# Tuning a minibinder against an ATP-dependent zinc protease

The target, an ATP-dependent zinc protease from Bacteroidota or possibly one domain of it: MAKKREKKVIGTVDTIDFIGLQLDDVPCKIDTGAQTSSLHCSNVRVIEKDGQEFLTFRMLDPSHEQYNKKKFVFDNFTERKIKNSFGSFEYRYVIRTKVRLFGQTLTCEFTLADRERMRYPVLLGKKLLKGRYVVDVSQRNLNAKFKKAT

The starting binder, 80 residues long: DEDEEEASEARQIATMEAINQLNRSPDPDDPEVIRQAREAYEKARKKYKKDDPNWPSFDALIDIYLDDDDDDAFRRRHRQ

This is the structural model for those sequences.
């Protein structure tokens, strides 16, 4: 019999750690209007080498300019069709990477938002939130506070 | 298929071990930095017990990492 798991409360904005990318305290917004999480990035390219495709990109986080110099390489990525705010469709690459939130490690999908107009470098979508968190719109920075207390 | 998903995850873990070594250095062209990244890649690769022909060579990864991603770099390469 599986144990009942209580959902943690998450607010409207917070920080998140990317274990696989070694990026800490990245600002994020909780976006219940989005199915899939997104990562604000630049210089998104697919490079073919030795018959294999590689996705490369750089992080765009104005609060951590030293992170924006780092380059990431993925040989495992997919492409997803999304509808933009103008009602047109565009394609974004999707990666899976490990994050830490409230002391728990999660492997999550992130679409790459290449030089989009994003106020937050990370949006956390419903796929990440479902079954794990209840959103309290009156709260913020609960993970950041959790990290300070531990 | 679960076997391919496991293999793909193992490859990505090994790749990011190498990439993270390069990202820690202000000079990823330094032979010692490259040696450390190669060591991290091969150590992570050895933990995976199955043979997998899809594993990228470290040389391919380093070439991709060092590739110039400046939007104007394409124009400069064509001056040769």
């Amino acid at each position: 019999m599986a144990k009942k798991r209580e959902k943690k409360v998450i607010g409207t904005v917070d920080t998140i750690d990317f274990i696989g990318l070694q990026l800490d305290d990245v600002p994020c917004k909780i976006d219940t209007g989005a199915q899939t999480s997104s990562l604000h990035c630049s210089n998104v390219r697919v490079i073919e080498k030795d018959g294999q495709e590689f996705l490369t990109f750089r992080m765009l986080d104005p609060s951590h300019e030293q992170y924006n110099k780092k380059k990431f390489v993925f040989d495992n990525f997919t492409e997803r069709k999304i509808k933009n705010s103008f009602g047109s469709f565009e394609y974004r690459y999707v990666i899976r990477t490990k994050v830490r939130l409230f002391g728990q490690t999660l492997t999550c999908e992130f679409t790459l938002a290449d030089r989009e107009r994003m106020r937050y470098p990370v949006l956390l979508g419903k796929k990440l939130l479902k079954g794990r968190y209840v959103v309290d719109v009156s709260q913020r920075n609960l993970n950041a506070k959790f990290k300070k207390a531990t | 298929d679960e076997d391919e998903e496991e293999a793909s995850e193992a490859r990505q873990i090994a790749t990011m071990e190498a990439i993270n070594q390069l990202n820690r250095s202000p000079d990823p062209d330094d032979p010692e930095v490259i040696r450390q990244a190669r060591e991290a890649y091969e150590k992570a690769r050895k933990k995976y017990k199955k043979d997998d022909p899809n594993w990228p060579s470290f040389d391919a990864l380093i070439d991709i990492y060092l590739d110039d991603d400046d939007d104007d770099a394409f124009r400069r390469r064509h001056r040769q």

The site is mostly a face of β-strands, where the target's I47, F54, F72, V73 and F74 offer nonpolar surface amid charged residues such as R45, K49, K71 and D75. The binder lays its first and third helices against this face, with an acidic loop reaching toward the target's R45 and R58.

Structures and effects on binding are all computed here, not measured, and may be mistaken. Each mutant is made from the running best and compared with it. Replacements always belong to the binder, and their contact partners to the target.

## E9Q and D69S

What happens when E9, which grazes the target's K98, and D69, which forms a salt bridge with its R58 and meets N43 and R45, both lose their charge?

Computed binding stays about level, and the starting design remains the running best. Q9 finds no steady partner and S69 only brushes R45, so the salt bridge appears dispensable.

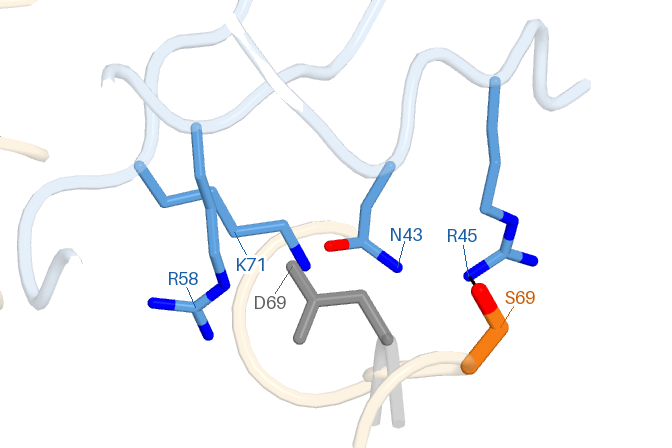
D69S beside target N43, R45, R58 and K71; in close-ups the old side chain is gray, the new one orange and the target's residues blue. In every panel, a dashed line is a polar contact in that particular model; the text goes by what most predictions agree on, which may be fewer bonds.

## I19K and D67E

I19 rests on the target's V73, while D67 lies against its I47 and bonds to K71 through the binder's backbone. How do lysine and glutamate fare there?

Computed binding goes down sharply. K19 turns to the target's K71 and hydrogen-bonds to its backbone, and E67 leaves I47. Binder Q12 and T15 also let go of V73. Uncovering this nonpolar patch is a plausible cause, though either replacement could contribute.

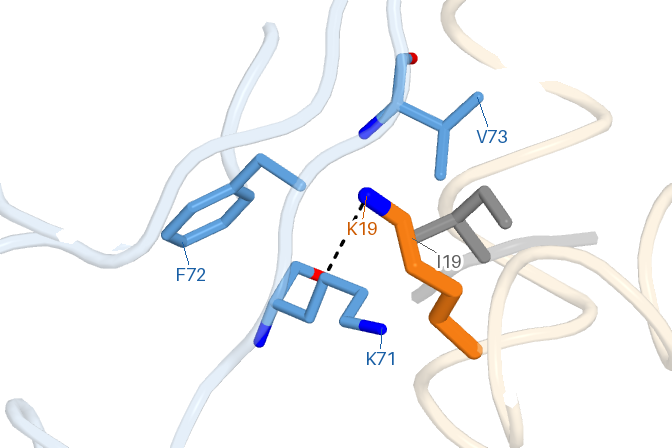
I19K with target K71, F72 and V73.

## S8E and D67R

S8 hydrogen-bonds to the target's N76, and D67 covers its I47. What comes of adding a charge at the first and reversing it at the second?

There is little change in computed binding, and the mutant is set aside. E8 keeps the bond to N76. R67 retains both I47 and the backbone bond to K71, despite the like charge of the target's K49 nearby. Position 67 seems not to need an acid.

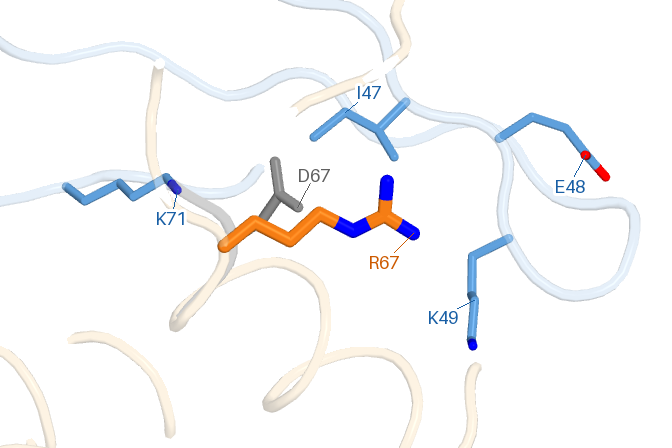
D67R with target I47, E48, K49 and K71.

## Q12E and P56N

Q12 hydrogen-bonds to the target's backbone at V73 and D75 and leans on F74, while P56 sits against F54. What do glutamate and asparagine do in their places?

Computed binding goes down. E12 only skims D75 and N76, whereas N56 keeps F54 and gains hydrogen bonds to Q52 and D75. Glutamate lacks glutamine's amide donor and brings negative charge near the target's D75, which may explain the loss.

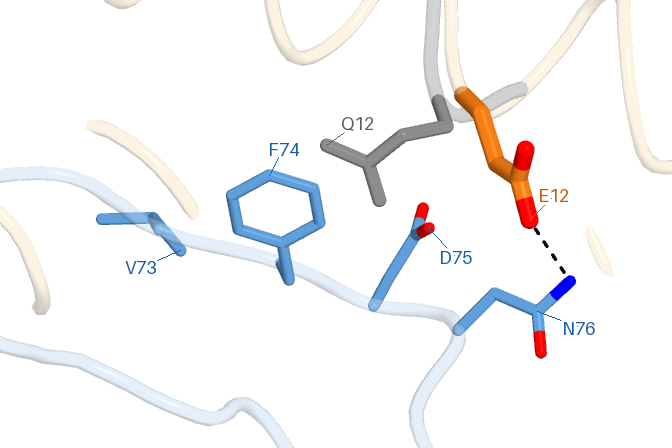
Q12E with target V73, F74, D75 and N76.

## M16W and N23M

M16 touches the target's F72, and N23 lies against its K70 while bonding to the backbone of K71. How does the interface respond to tryptophan and methionine?

Computed binding drops steeply, and the mutant cannot be placed reliably on the target. Tryptophan may be too bulky, and methionine cannot make asparagine's side-chain hydrogen bond, but there are no trustworthy contacts to test either idea.

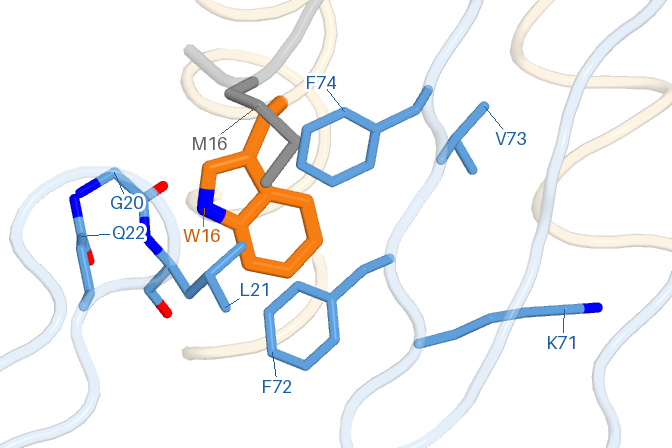
M16W, laid onto the earlier design's pose, with target G20, Q22, F72 and V73.

## Q12F, D68E and D69E

Q12 bonds to the target's backbone, D68 grazes its R45, and D69 pairs with its R58. What follows from a ring at 12 and longer acids in the loop?

Computed binding holds roughly steady, so the running best stands. E69 preserves the salt bridge and E68 has no steady partner. F12 gives up the hydrogen bonds but lies against the target's F74, where aromatic packing may make up for them.

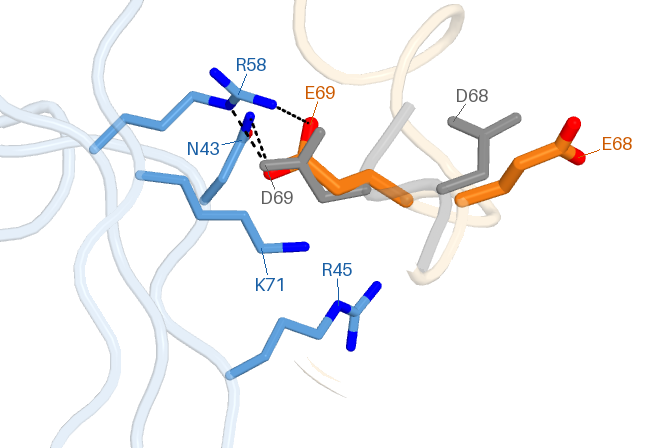
D68E and D69E with target N43, R45, R58 and K71.

## Q12N and I64P

I64 nestles among the target's I47, K49, F54 and V73, and Q12 reaches its backbone at V73 and D75. What is the effect of proline and a shorter amide?

Down goes computed binding, by a wide margin, with no dependable model of the complex. Proline probably distorts the third helix and fills the hollow poorly. Asparagine may also fall short of the target's backbone.

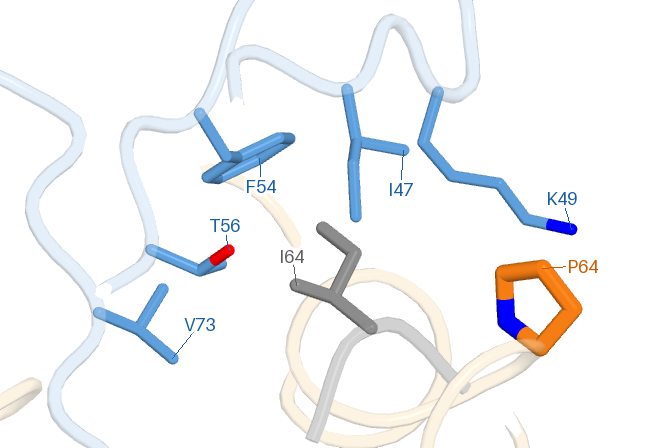
I64P, laid onto the earlier design's pose, with target I47, K49, F54, T56 and V73.

## Q12R, P56L and D67H

These positions meet the target at V73 through D75, at F54, and at I47 and K71, respectively. How does a mutant with larger side chains at all three perform?

Computed binding goes far down. L56 and H67 keep their predecessors' contacts, but R12 merely brushes D75 and N76. Binder S8, L61 and I64 also lose touch with N76, F54 and I47, respectively. Position 12 is the likeliest culprit, since arginine supplies neither the backbone bonds nor the packing against F74.

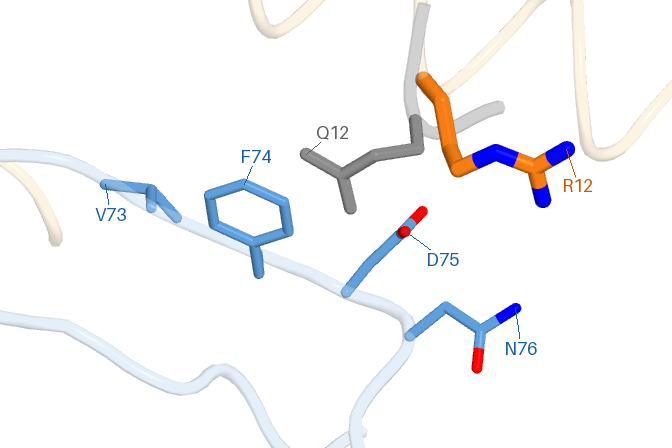
Q12R with target V73, F74, D75 and N76.

## R11V, N20D and I64M

R11 forms a salt bridge with the target's D75, N20 bonds to its G20 backbone and touches Q22, and I64 fills the hollow by F54. What if all three change?

The result is a large fall in computed binding and an uncertain placement. Valine cannot form the salt bridge, aspartate lacks the amide donor, and methionine is shaped differently from isoleucine. Any of these might matter.

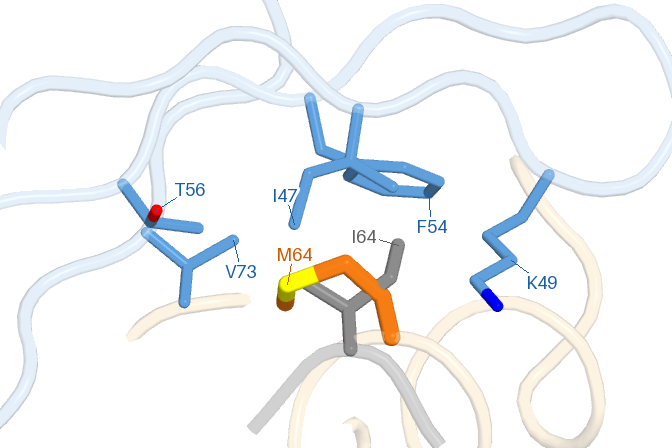
I64M with target I47, K49, F54, T56 and V73.

## I64Y, D67W and D69S

I64 and D67 both touch the target's I47, and D69 pairs with its R58. What do two aromatic rings and a serine make of this stretch?

Computed binding goes down heavily, and no convincing bound arrangement emerges. D69S was tolerated earlier, so suspicion falls on the rings, which may crowd the surface around I47.

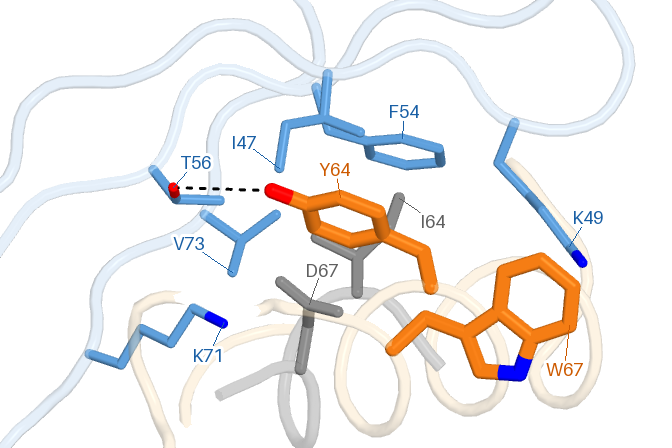
I64Y and D67W with target I47, K49, F54, K71 and V73.

## I19L, D69L and D70N

I19 covers the target's V73, D69 reaches its R58, and the backbone of D70 bonds to its R45. How does a leucine at 19 with a less acidic loop compare?

Computed binding is essentially unchanged, and the mutant is not kept. L19 covers both F72 and V73, while L69 just grazes R58 and N70 has no lasting contact. Position 19 seems content with another aliphatic residue, and these loop contacts again look optional.

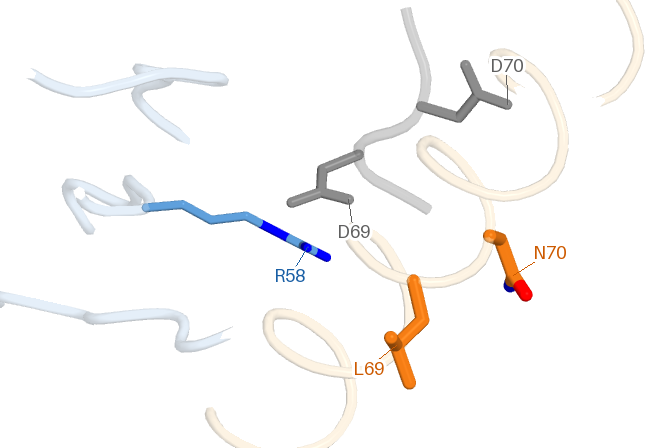
D69L and D70N near target R58, with the old binder laid onto the new pose.

## R11M, I19Q and N23D

R11 pairs with the target's D75, I19 rests on its V73, and N23 bonds to its K71 backbone. Where do methionine, glutamine and aspartate lead?

They take computed binding a long way down, and the binder shifts on the target. M11 lies against F74 and D75, Q19 trades V73 for the K71 backbone, and D23 scarcely reaches K70. Glutamine at 19 behaves much as lysine did, suggesting a need for nonpolar character, though aspartate's inability to donate a hydrogen bond may count too.

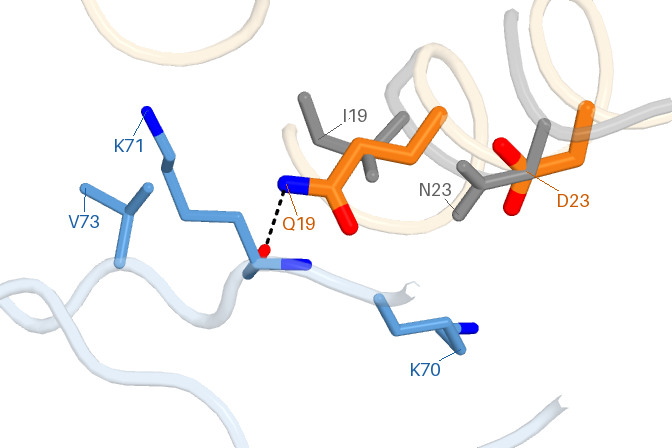
I19Q and N23D with target K70, K71 and V73, the old binder laid onto the new pose.

## R11K, M16N and A60T

R11 makes its salt bridge with the target's D75, M16 touches F72, and A60 only just reaches K49 and D50. What do lysine, asparagine and threonine bring?

Computed binding goes up, and this mutant becomes the running best. T60 settles against K49 and F54 and hydrogen-bonds to D50, while binder I19 gains contact with F72. K11 and N16 touch the target only lightly. Threonine's methyl and hydroxyl suit this mixed surface and may explain the gain, but the replacement is not tested alone.

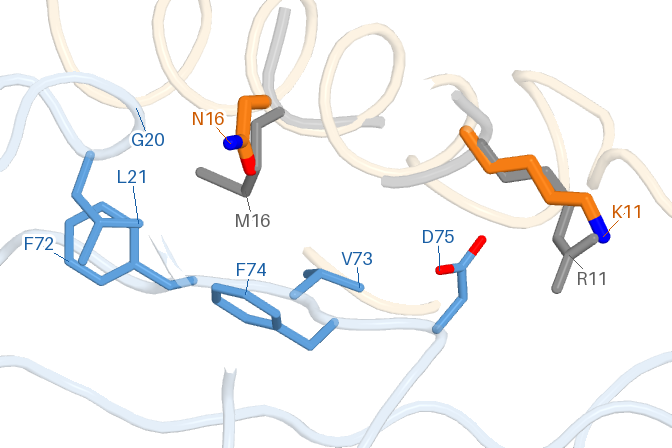
M16N and R11K with target G20, F72, V73 and D75.

## N23M and I64M

In the new running best, N23 still bonds to the target's K71 backbone and I64 still sits among I47, K49, F54 and V73. How does methionine serve at both?

A steep decline in computed binding follows, with the binder displaced. M23 touches K71 without the hydrogen bond. M64 keeps the old neighbours and adds T56, yet binder S8 and Q12 lose their hydrogen bonds. The missing bond at 23 or the longer chain at 64 may push the first helix out of register.

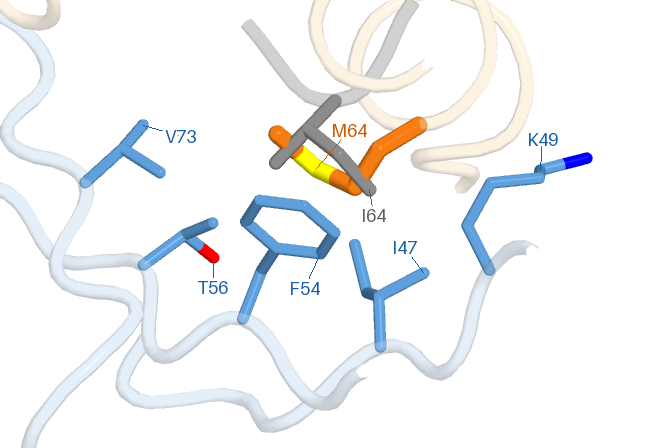
I64M with target I47, K49, F54, T56 and V73.

## N23Y, I64T and R75A

N23 meets the target's K70 and K71, I64 occupies the hollow, and the binder's R75 has no steady partner. What do tyrosine, threonine and alanine change?

Computed binding goes down greatly, and the complex cannot be modelled with confidence. Threonine is branched like isoleucine but smaller and polar, so it may underfill the hollow. Tyrosine probably cannot reproduce the close backbone bond of N23.

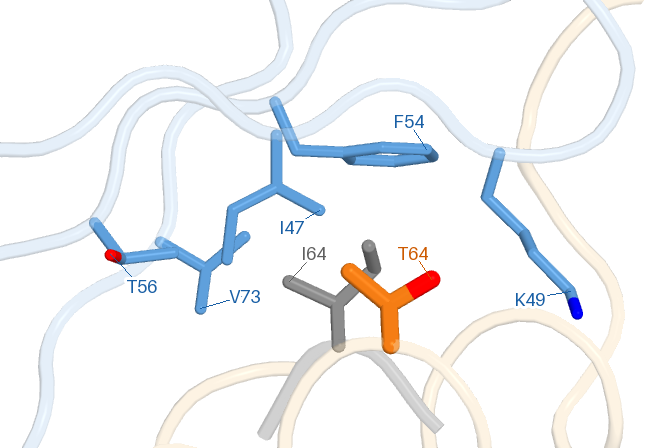
I64T with target I47, K49, F54, T56 and V73.

## T15I and N20F

T15 rests on the target's V73, and N20 bonds to its G20 backbone while touching Q22. What happens when both become nonpolar?

Up goes computed binding, and both replacements join the running best. I15 spans V73 and D75, and F20 lies against Q22. Binder N16 takes over the bond to the G20 backbone, and K11 forms a salt bridge with D75. The pair probably buries more surface while a neighbour preserves the polar link, though their separate shares are unknown.

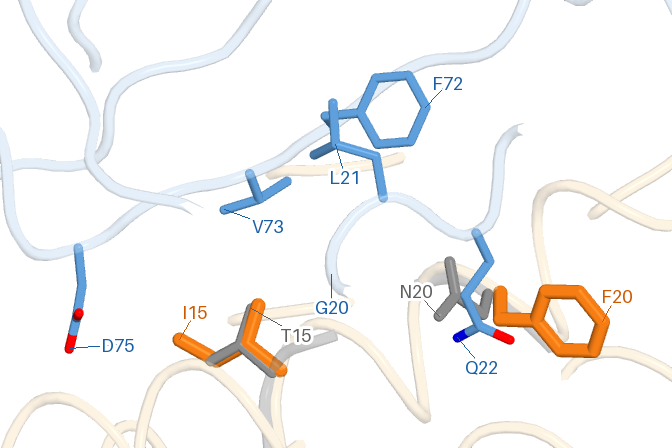
N20F and T15I with target G20, Q22, V73 and D75.

## E9L, I13M and R24E

E9 now forms a salt bridge with the target's K98, while I13 and R24 have no steady partners. What does reworking these positions do?

Computed binding hardly moves, and the running best is retained. L9 shifts to T107, M13 skims G20, and E24 pairs with the target's K70. One salt bridge may simply offset another, or these exposed contacts may matter little.

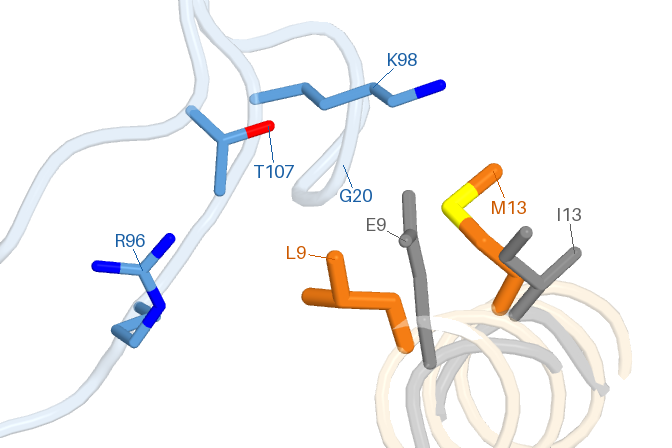
E9L and I13M with target G20, R96, K98 and T107.

## I19V and F20Y

I19 covers the target's F72 and V73, and F20 lies on its Q22. Does trimming one and adding a hydroxyl to the other make a difference?

Computed binding comes out about the same, so neither replacement is carried forward. V19 and Y20 keep the same partners. An aliphatic side chain at 19 and a ring at 20 appear to be sufficient.

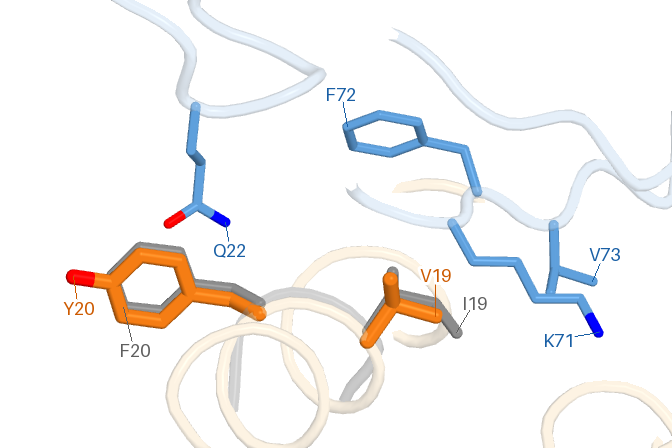
I19V and F20Y with target Q22, K71, F72 and V73.

## E9L and Q12S

E9 pairs with the target's K98, and Q12 bonds to its backbone beside F74. How do leucine and serine compare?

Computed binding goes down, leaving the running best in place. L9 again meets T107, and S12 only grazes F74. Binder N16 switches from the G20 backbone to that of V73, and I19 leaves F72. Since E9L was tolerated in other company, the likelier cause is a serine too short to bond or pack well.

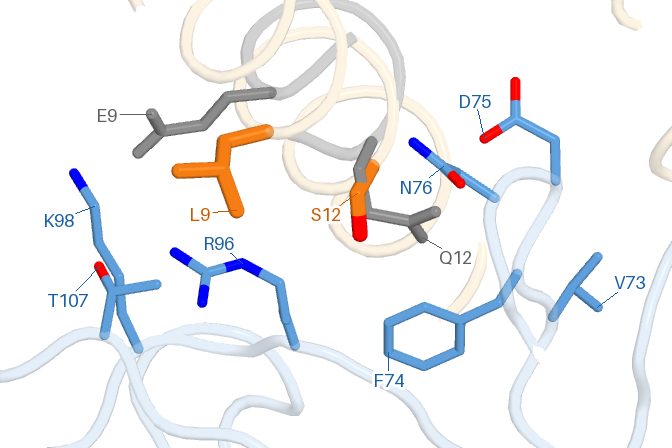
Q12S and E9L with target V73, F74, D75, K98 and T107.

## What this target wants

The best design overall carries R11K, T15I, M16N, N20F and A60T. Its computed binding is higher than at the start, and its interface is predicted with confidence.

Its sequence: DEDEEEASEAKQIAINEAIFQLNRSPDPDDPEVIRQAREAYEKARKKYKKDDPNWPSFDTLIDIYLDDDDDDAFRRRHRQ

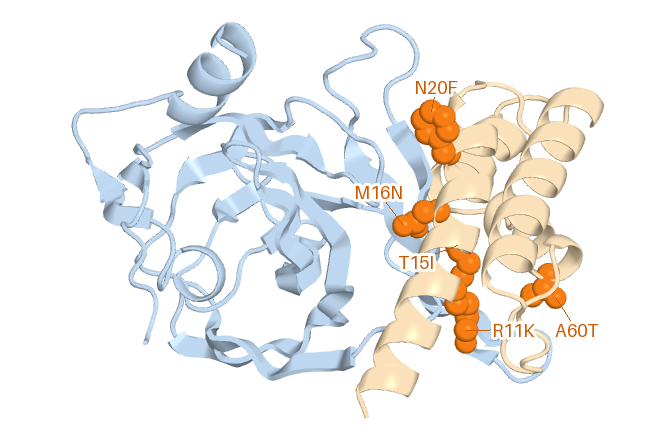
The whole final complex, with the target pale blue, the binder pale orange and side chains that differ from the start as orange spheres.

The predictions favor nonpolar cover for the target's strands: isoleucine at binder position 64 among I47, F54 and V73, and isoleucine, leucine or valine at 19 over F72 and V73. They also favor amides that reach the target's backbone, namely Q12 and N23, although phenylalanine is tolerated at 12. Every mutant that alters 23 or 64 loses heavily in computed binding, always alongside other replacements.

Around this core, the predicted gains come in groups: K11 and N16 with T60, which meets the target's K49, D50 and F54, and then I15 over V73 with a ring at 20 against Q22. The acids at binder positions 9 and 69 look optional, and 67 accepts arginine.

The predictions argue against polar or charged residues at 19, short or charged ones at 12, losing the amide at 23, and changing the size or shape of the side chain at 64.